# Side-chain substitutions in a minibinder against a bacterial cupin

The target was a bacterial cupin type-2 domain-containing protein, possibly a single domain of it.

Target sequence: MELKHFPAVDAVTFDSDKVKGVSGRVLIGKDDGAGHFCMRLFEIEPGGYTPRHSHDWEHEMFFHQGEGEVLGNGAWNAVRPGSVIYMPGGEEHQIRNTGTTPLVVVCLVPSFAPEM

Starting binder sequence: QGPFERFEELLDKLKEEAKKGNVEKAIEYKDEIIEAVEEMREGGAEIIKKEILEELEEMEEDMKGMSKEEKKEFLIDFADDLRAVLYI

Predicted complex (target, then binder):
Amino acid sequence: MELKHFPAVDAVTFDSDKVKGVSGRVLIGKDDGAGHFCMRLFEIEPGGYTPRHSHDWEHEMFFHQGEGEVLGNGAWNAVRPGSVIYMPGGEEHQIRNTGTTPLVVVCLVPSFAPEM
Amino acid sequence: QGPFERFEELLDKLKEEAKKGNVEKAIEYKDEIIEAVEEMREGGAEIIKKEILEELEEMEEDMKGMSKEEKKEFLIDFADDLRAVLYI
């Protein structure tokens, strides 16, 4: 059994042209012995955003904290604490923080996808 | 090693050379990165490969007319953007 407290997990920061104000953590992944899915957590600063893109693998998302919007199915959709999303493979998506506090999302990918 | 690990390692090498100011040496990694992306065809990576290859094909044209210092900054951001596209 692996038990962690997520703030103690080291973060990688992303702040460039296609991505702004994002930090990401691999909470549970291959290094923990997980062979089926990888649990990541992203924190997005106010005004920050993830890349607008598509890829072959799906996401499952749980929004823990903050308010923002997710691009999916060709439209922007509001999210808040307790929002959950299934993002199919091939669907263009982006997450943006339209609020005034950090947007915190737990994001799962299948184990064959890159973890971070 | 997984299909993405070589790609990540080559991006790190490109970024490292760009940080040192070795712009021409950083650009030389492009062909090796393209080869690593071609290896991703297995395991359900067709969409992400197409997006990354399009960025790599445009890389040198996007730098056309830039100074050496501007190319250095572009390549650092380019490497970071491709990692973000892959992970997020």

All structures were computer models, and every effect on binding was predicted from them rather than measured.

## The binder's C-terminus

In trial 1, once I88F was made, the binder was predicted to grip the target more tightly than the starting design did. Ile88, the binder's last residue, had rested against the target's Phe14, Phe42, Thr50 and Pro51, with its backbone hydrogen-bonded to His59. Phenylalanine kept these partners, reached Val19 and Val22, and added backbone hydrogen bonds to the target's His53, His55 and His93. Binder Glu51 also came against His53. The ring probably filled this largely hydrophobic pocket more completely, and the variant became the current lead.

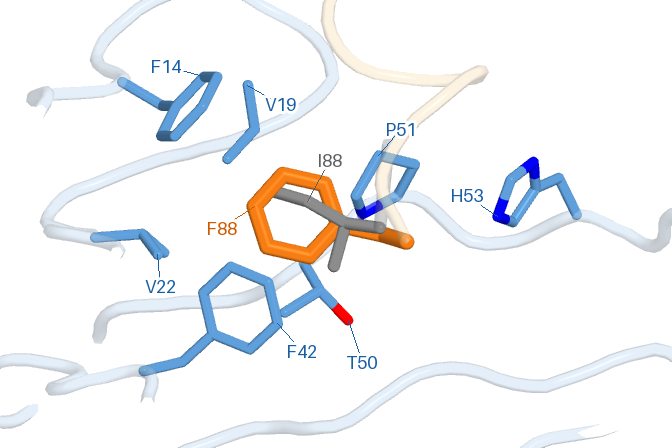
I88F with target Phe14, Val19, Val22, Phe42, Thr50, Pro51 and His53, showing the old side chain in gray, the new one in orange and target residues in blue. Throughout, dashed lines are the polar contacts of just the one model drawn; only those that persist from model to model count as bonds in the text.

## The target's Ser16–Lys18 loop and the neighbouring pocket

In trial 2, the modelled interaction benefited from D77N. Asp77, on the binder's fourth helix, had only grazed the target's Ser16 and Asp17. Asparagine settled against Asp17 and hydrogen-bonded to both its side chain and its backbone. An amide can donate hydrogen bonds and carries no negative charge, which likely made it a better neighbour for an aspartate. D77N joined I88F in the current lead.

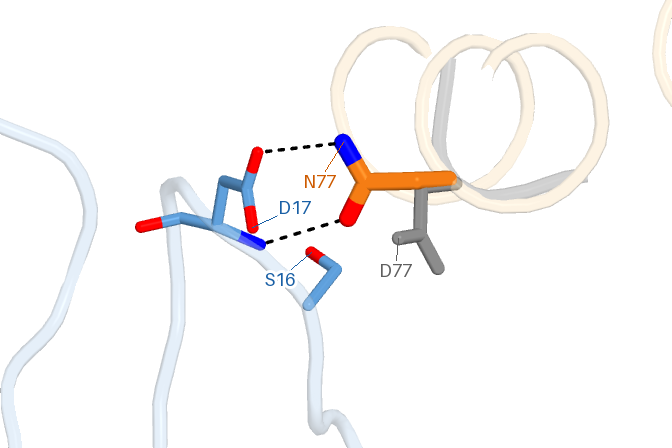
D77N beside target Ser16 and Asp17.

Trial 3 looked at D81Y, and the prediction was much weaker binding. Binder Asp81, a turn along from Asn77, had hydrogen-bonded to the target's Ser16 and to the backbone of Asp17 and Lys18, despite the nearby charge of Asp17. Tyrosine lay against Lys18 and Pro51 but made none of those bonds, and Asn77 lost its hold on Asp17. Gains elsewhere, including a hydrogen bond from binder Glu51 to target Ser54, evidently did not compensate. The substitution was dropped.

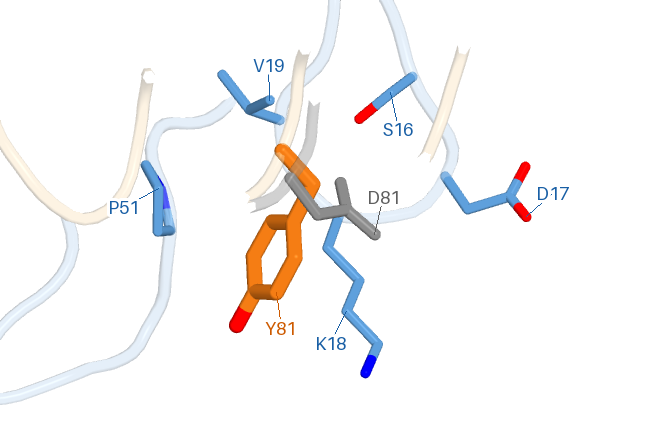
D81Y with target Ser16, Asp17, Lys18, Val19 and Pro51.

Trial 4 set D81H against the current lead, and predicted binding was far weaker. Histidine touched only the target's Lys18, giving up the aspartate's hydrogen bonds, while binder Asn77 no longer packed against target Asp17. Like tyrosine, it seemed unable to place its polar atoms where the compact carboxylate had met the loop. Asp81 stayed.

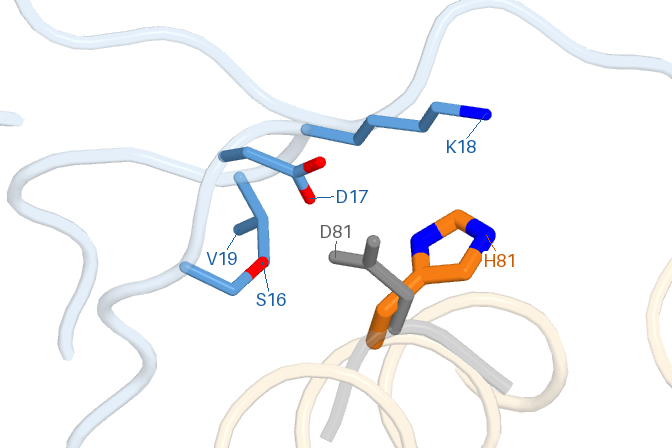
D81H with target Ser16, Asp17, Lys18 and Val19.

With F88W, in trial 5, binding was predicted to be disfavoured. Tryptophan still met the target's Val22, Phe42, Thr50 and Pro51, but it lost Phe14, Val19 and the backbone hydrogen bond to His53. The larger indole apparently could not sit as the phenyl ring did, so the pocket seemed to reward size only up to a point. The current lead kept Phe88.

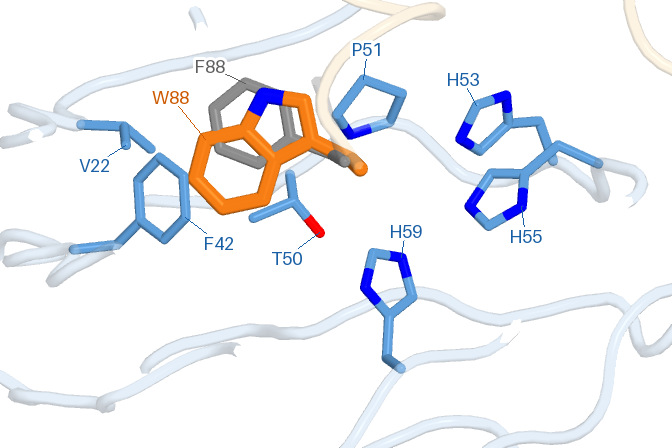
F88W among target Val22, Phe42, Thr50, Pro51, His53, His55 and His59.

In trial 6, with I48L/D81N in place, the binder was expected to hold about as tightly as the current lead. On the binder's third helix, Leu48 reproduced the isoleucine's packing against target His55 and Trp57 and its backbone bond to Asp56. Asn81 kept the hydrogen bonds to target Ser16 and the Lys18 backbone, while shedding both the bond to the Asp17 backbone and the like-charge pairing with that residue. Those changes may have cancelled, although the paired substitutions could not be judged separately. Neither was carried forward from this trial.

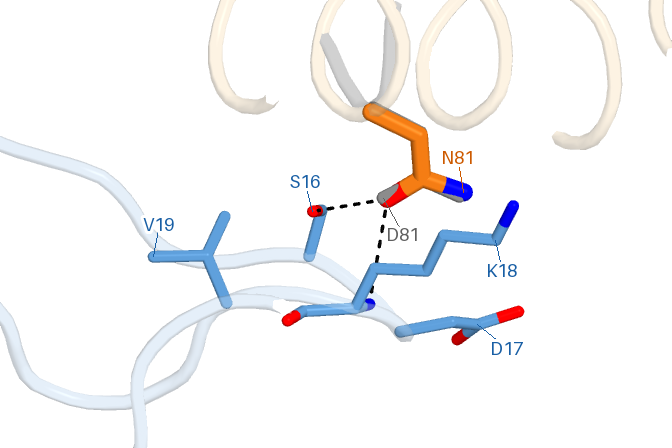
D81N with target Ser16, Asp17, Lys18 and Val19.

In trial 7, the predicted interaction suffered badly with F88E. The modelling gave no reliable placement, so there were no new contacts to read. A plausible explanation was that glutamate removed the ring's hydrophobic packing and offered a charge to a pocket lined by phenylalanines and valines. The current lead stood.

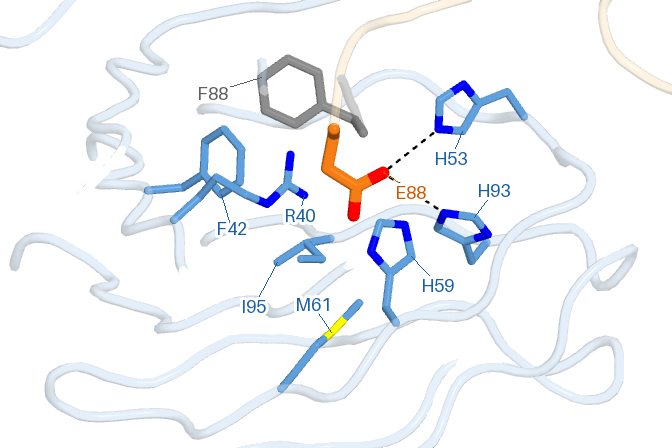
F88E with target Arg40, Phe42, His53, His59, Met61, His93 and Ile95.

## Around the target's Ser54–Trp57 loop

Trial 8 examined I47R, which was predicted to reduce binding. Ile47, on the binder's third helix, had lain along the target's Ser54, His55 and Asp56. Arginine exchanged Ser54 for Gly90 and formed a salt bridge with Asp56, and binder Ala45 gained a backbone bond to that aspartate. However, the backbone bonds from binder Ile48 to target Asp56 and from binder Val85 to target His53 disappeared. The salt bridge seemingly did not repay the disturbed backbone fit, and Ile47 was retained.

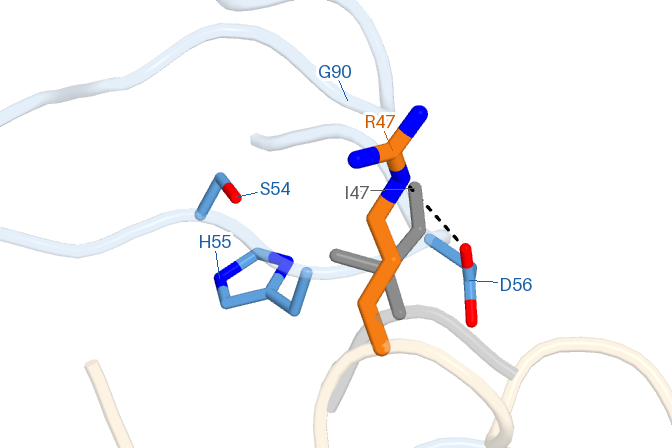
I47R beside target Ser54, His55, Asp56 and Gly90.

Trial 9 compared I47N/D81Y with the current lead, and computed binding was far weaker. The geometry was too uncertain to assign contacts to either new residue. D81Y had been very damaging alone and could have accounted for the result, leaving the asparagine's share unclear. The pair was discarded.

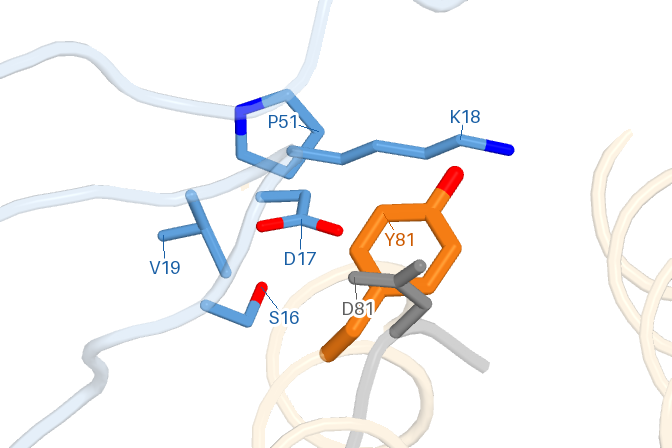
The D81Y substitution of I47N/D81Y, with target Ser16, Asp17, Lys18, Val19 and Pro51.

Under I47T/L86V, in trial 10, the modelled interaction was disfavoured. Binder Thr47 still lay against target Ser54 and His55, but replaced packing on Asp56 with a side-chain hydrogen bond, and binder Ile48 again lost its backbone bond to Asp56. On the fourth helix, Val86 touched target Pro114 as leucine had, and Ala84 regained a contact with target Phe14. The contacts cast suspicion on position 47, but a cost from the shorter valine could not be excluded. Neither substitution was kept.

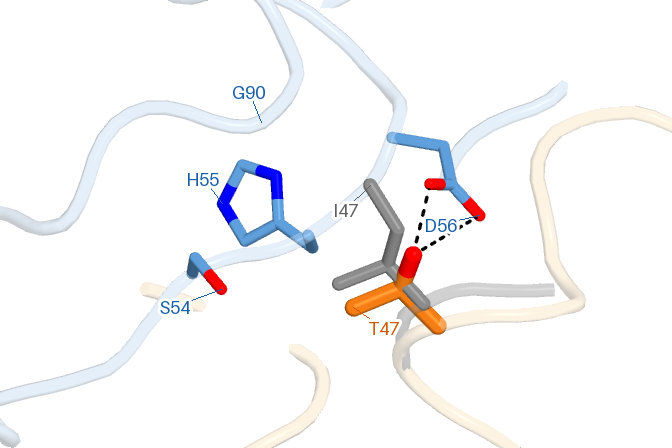
I47T beside target Ser54, His55, Asp56 and Gly90.

Once I47N was made alone, in trial 11, the predicted grip was looser than the current lead's. Asparagine hydrogen-bonded to target Asp56 but let go of Ser54 and His55, and binder residues 47 and 48 both lost their backbone bonds to Asp56. A new salt bridge between binder Glu51 and target Lys18 did not rescue the variant, so Ile47 stayed. Arginine, threonine and asparagine had each gained a polar contact with Asp56 while the Ile48 backbone lost its own, suggesting that isoleucine helped seat the main chain against this loop.

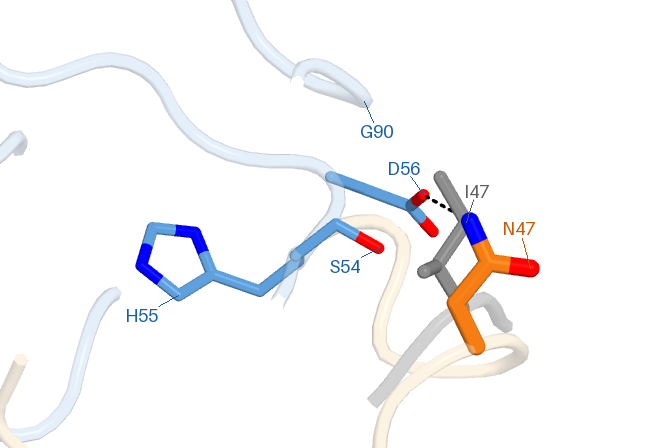
I47N beside target Ser54, His55, Asp56 and Gly90.

In trial 12, the computed interaction was essentially unaffected by E46V. Glu46, on the binder's third helix, had engaged target Asp56 through a backbone hydrogen bond, and valine did the same. A contact made by the main chain presumably depended little on the side chain. The current lead was unchanged.

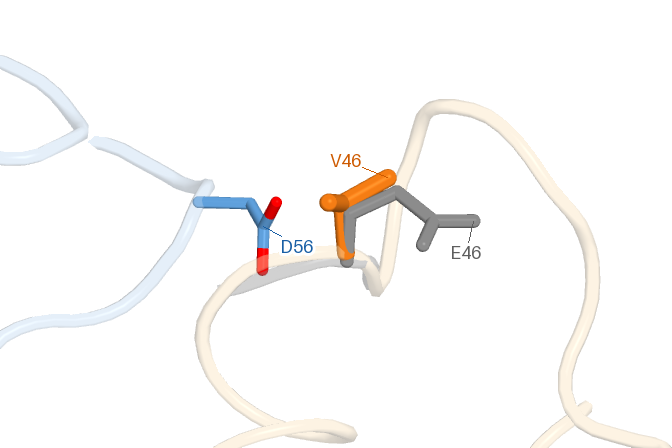
E46V beside target Asp56.

Trial 13 looked at G44N, and the prediction was no real change in binding. Gly44, in a binder loop, had only brushed the target's Asp56, Trp57 and Phe112. Asparagine reached far enough to lean on Phe112, but that contact apparently added little, and the substitution was not adopted.

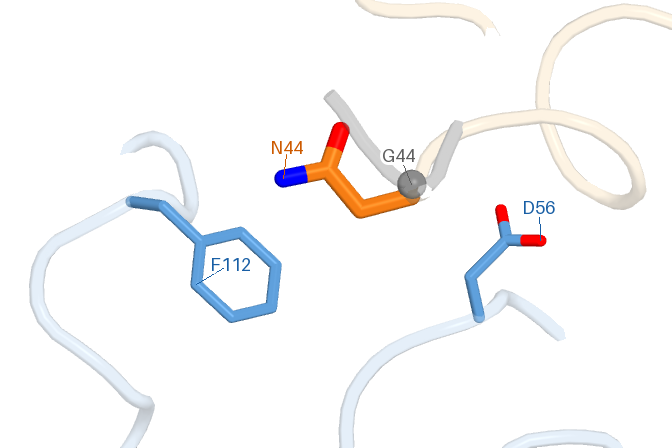
G44N with target Asp56 and Phe112.

## The fourth helix near target His53

Trial 14 set V85L against the current lead, and predicted binding was stronger. Binder Val85 had touched target Pro51 and made a backbone hydrogen bond to His53. Leucine preserved that bond and packed against Lys18 and His53 in place of Pro51. Its extra reach probably let it cover the aliphatic part of the lysine as well as the histidine. V85L joined I88F and D77N in the current lead.

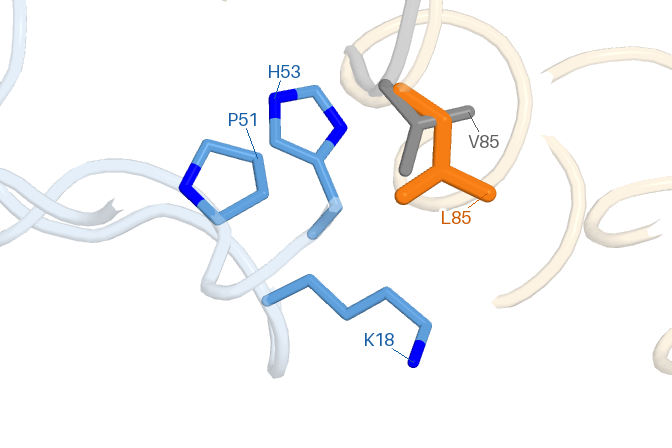
V85L with target Lys18, Pro51 and His53.

## The third helix beside target Asp56

With I48L/K49G, in trial 15, the modelled interaction was favoured. Binder Leu48 kept the packing against target His55 and Trp57 and the backbone bond to Asp56, while position 49 made no consistent target contact as either lysine or glycine. Farther away, binder Leu85 picked up target Pro51. The local contacts did not explain the gain, and since I48L had otherwise appeared only alongside D81N, neither substitution could take the credit. Both entered the current lead.

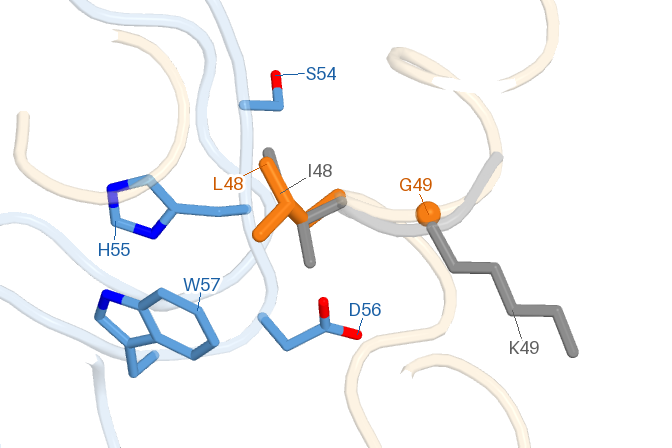
I48L/K49G with target Ser54, His55, Asp56 and Trp57.

In trial 16, after E46Y, the binder was expected to grip about as tightly as the current lead. Tyrosine made the same backbone bond to target Asp56 as glutamate, and its ring found no additional partner. As with valine, the side chain seemed to matter little here, and Glu46 remained.

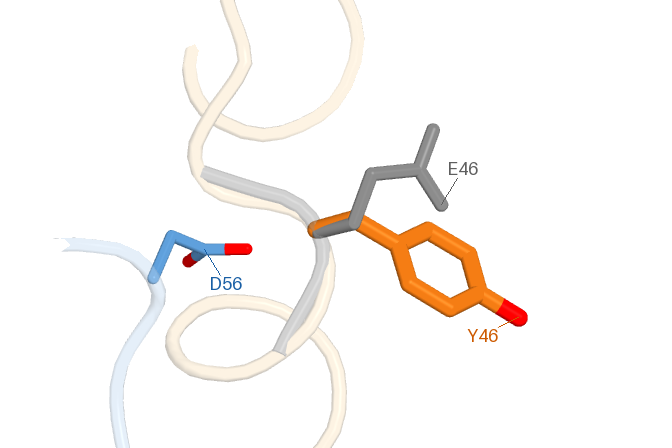
E46Y beside target Asp56.

## The interface as a whole

The best design overall came from trial 15 and carried I48L/K49G/D77N/V85L/I88F. It was predicted to bind far better than the start, and its interface was modelled with confidence.

Its sequence: QGPFERFEELLDKLKEEAKKGNVEKAIEYKDEIIEAVEEMREGGAEILGKEILEELEEMEEDMKGMSKEEKKEFLINFADDLRALLYF

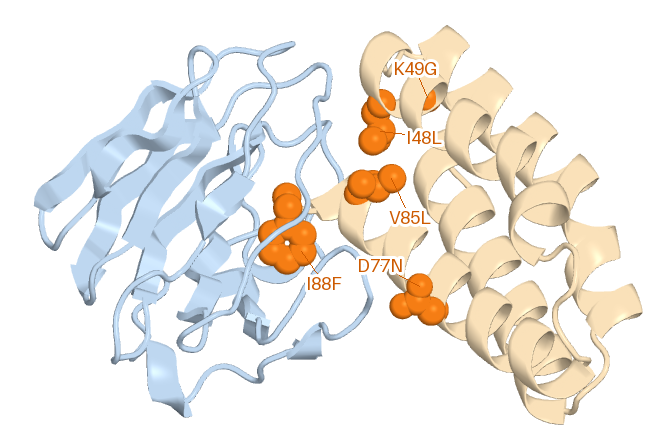
The whole final complex, with the target in pale blue, the binder in pale orange and side chains that differ from the start as orange spheres.

The predictions favoured phenylalanine at binder position 88, in the pocket around target Phe14 and Phe42. Isoleucine and tryptophan did less well there, and glutamate far worse. Along the target's Ser16–Lys18 loop they favoured compact hydrogen-bonding groups: asparagine at binder position 77 and aspartate at 81, where asparagine appeared tolerable in a paired substitution. Leucine was preferred to valine at 85.

Against the target's Ser54–Trp57 loop, the models favoured isoleucine at binder position 47 and accommodated isoleucine or leucine at 48, the latter doing best alongside Gly49. Positions 44 and 46 were indifferent to the changes tried. Binder Phe4, Glu51, Glu55, Ala84 and Tyr87 also contacted the target but were never varied, and Leu86 was never varied alone. The changes to avoid, by these predictions, were aromatic rings at 81, negative charge or excess bulk at 88, and polar replacements at 47 that gained a side-chain bond to target Asp56 at the expense of backbone bonding.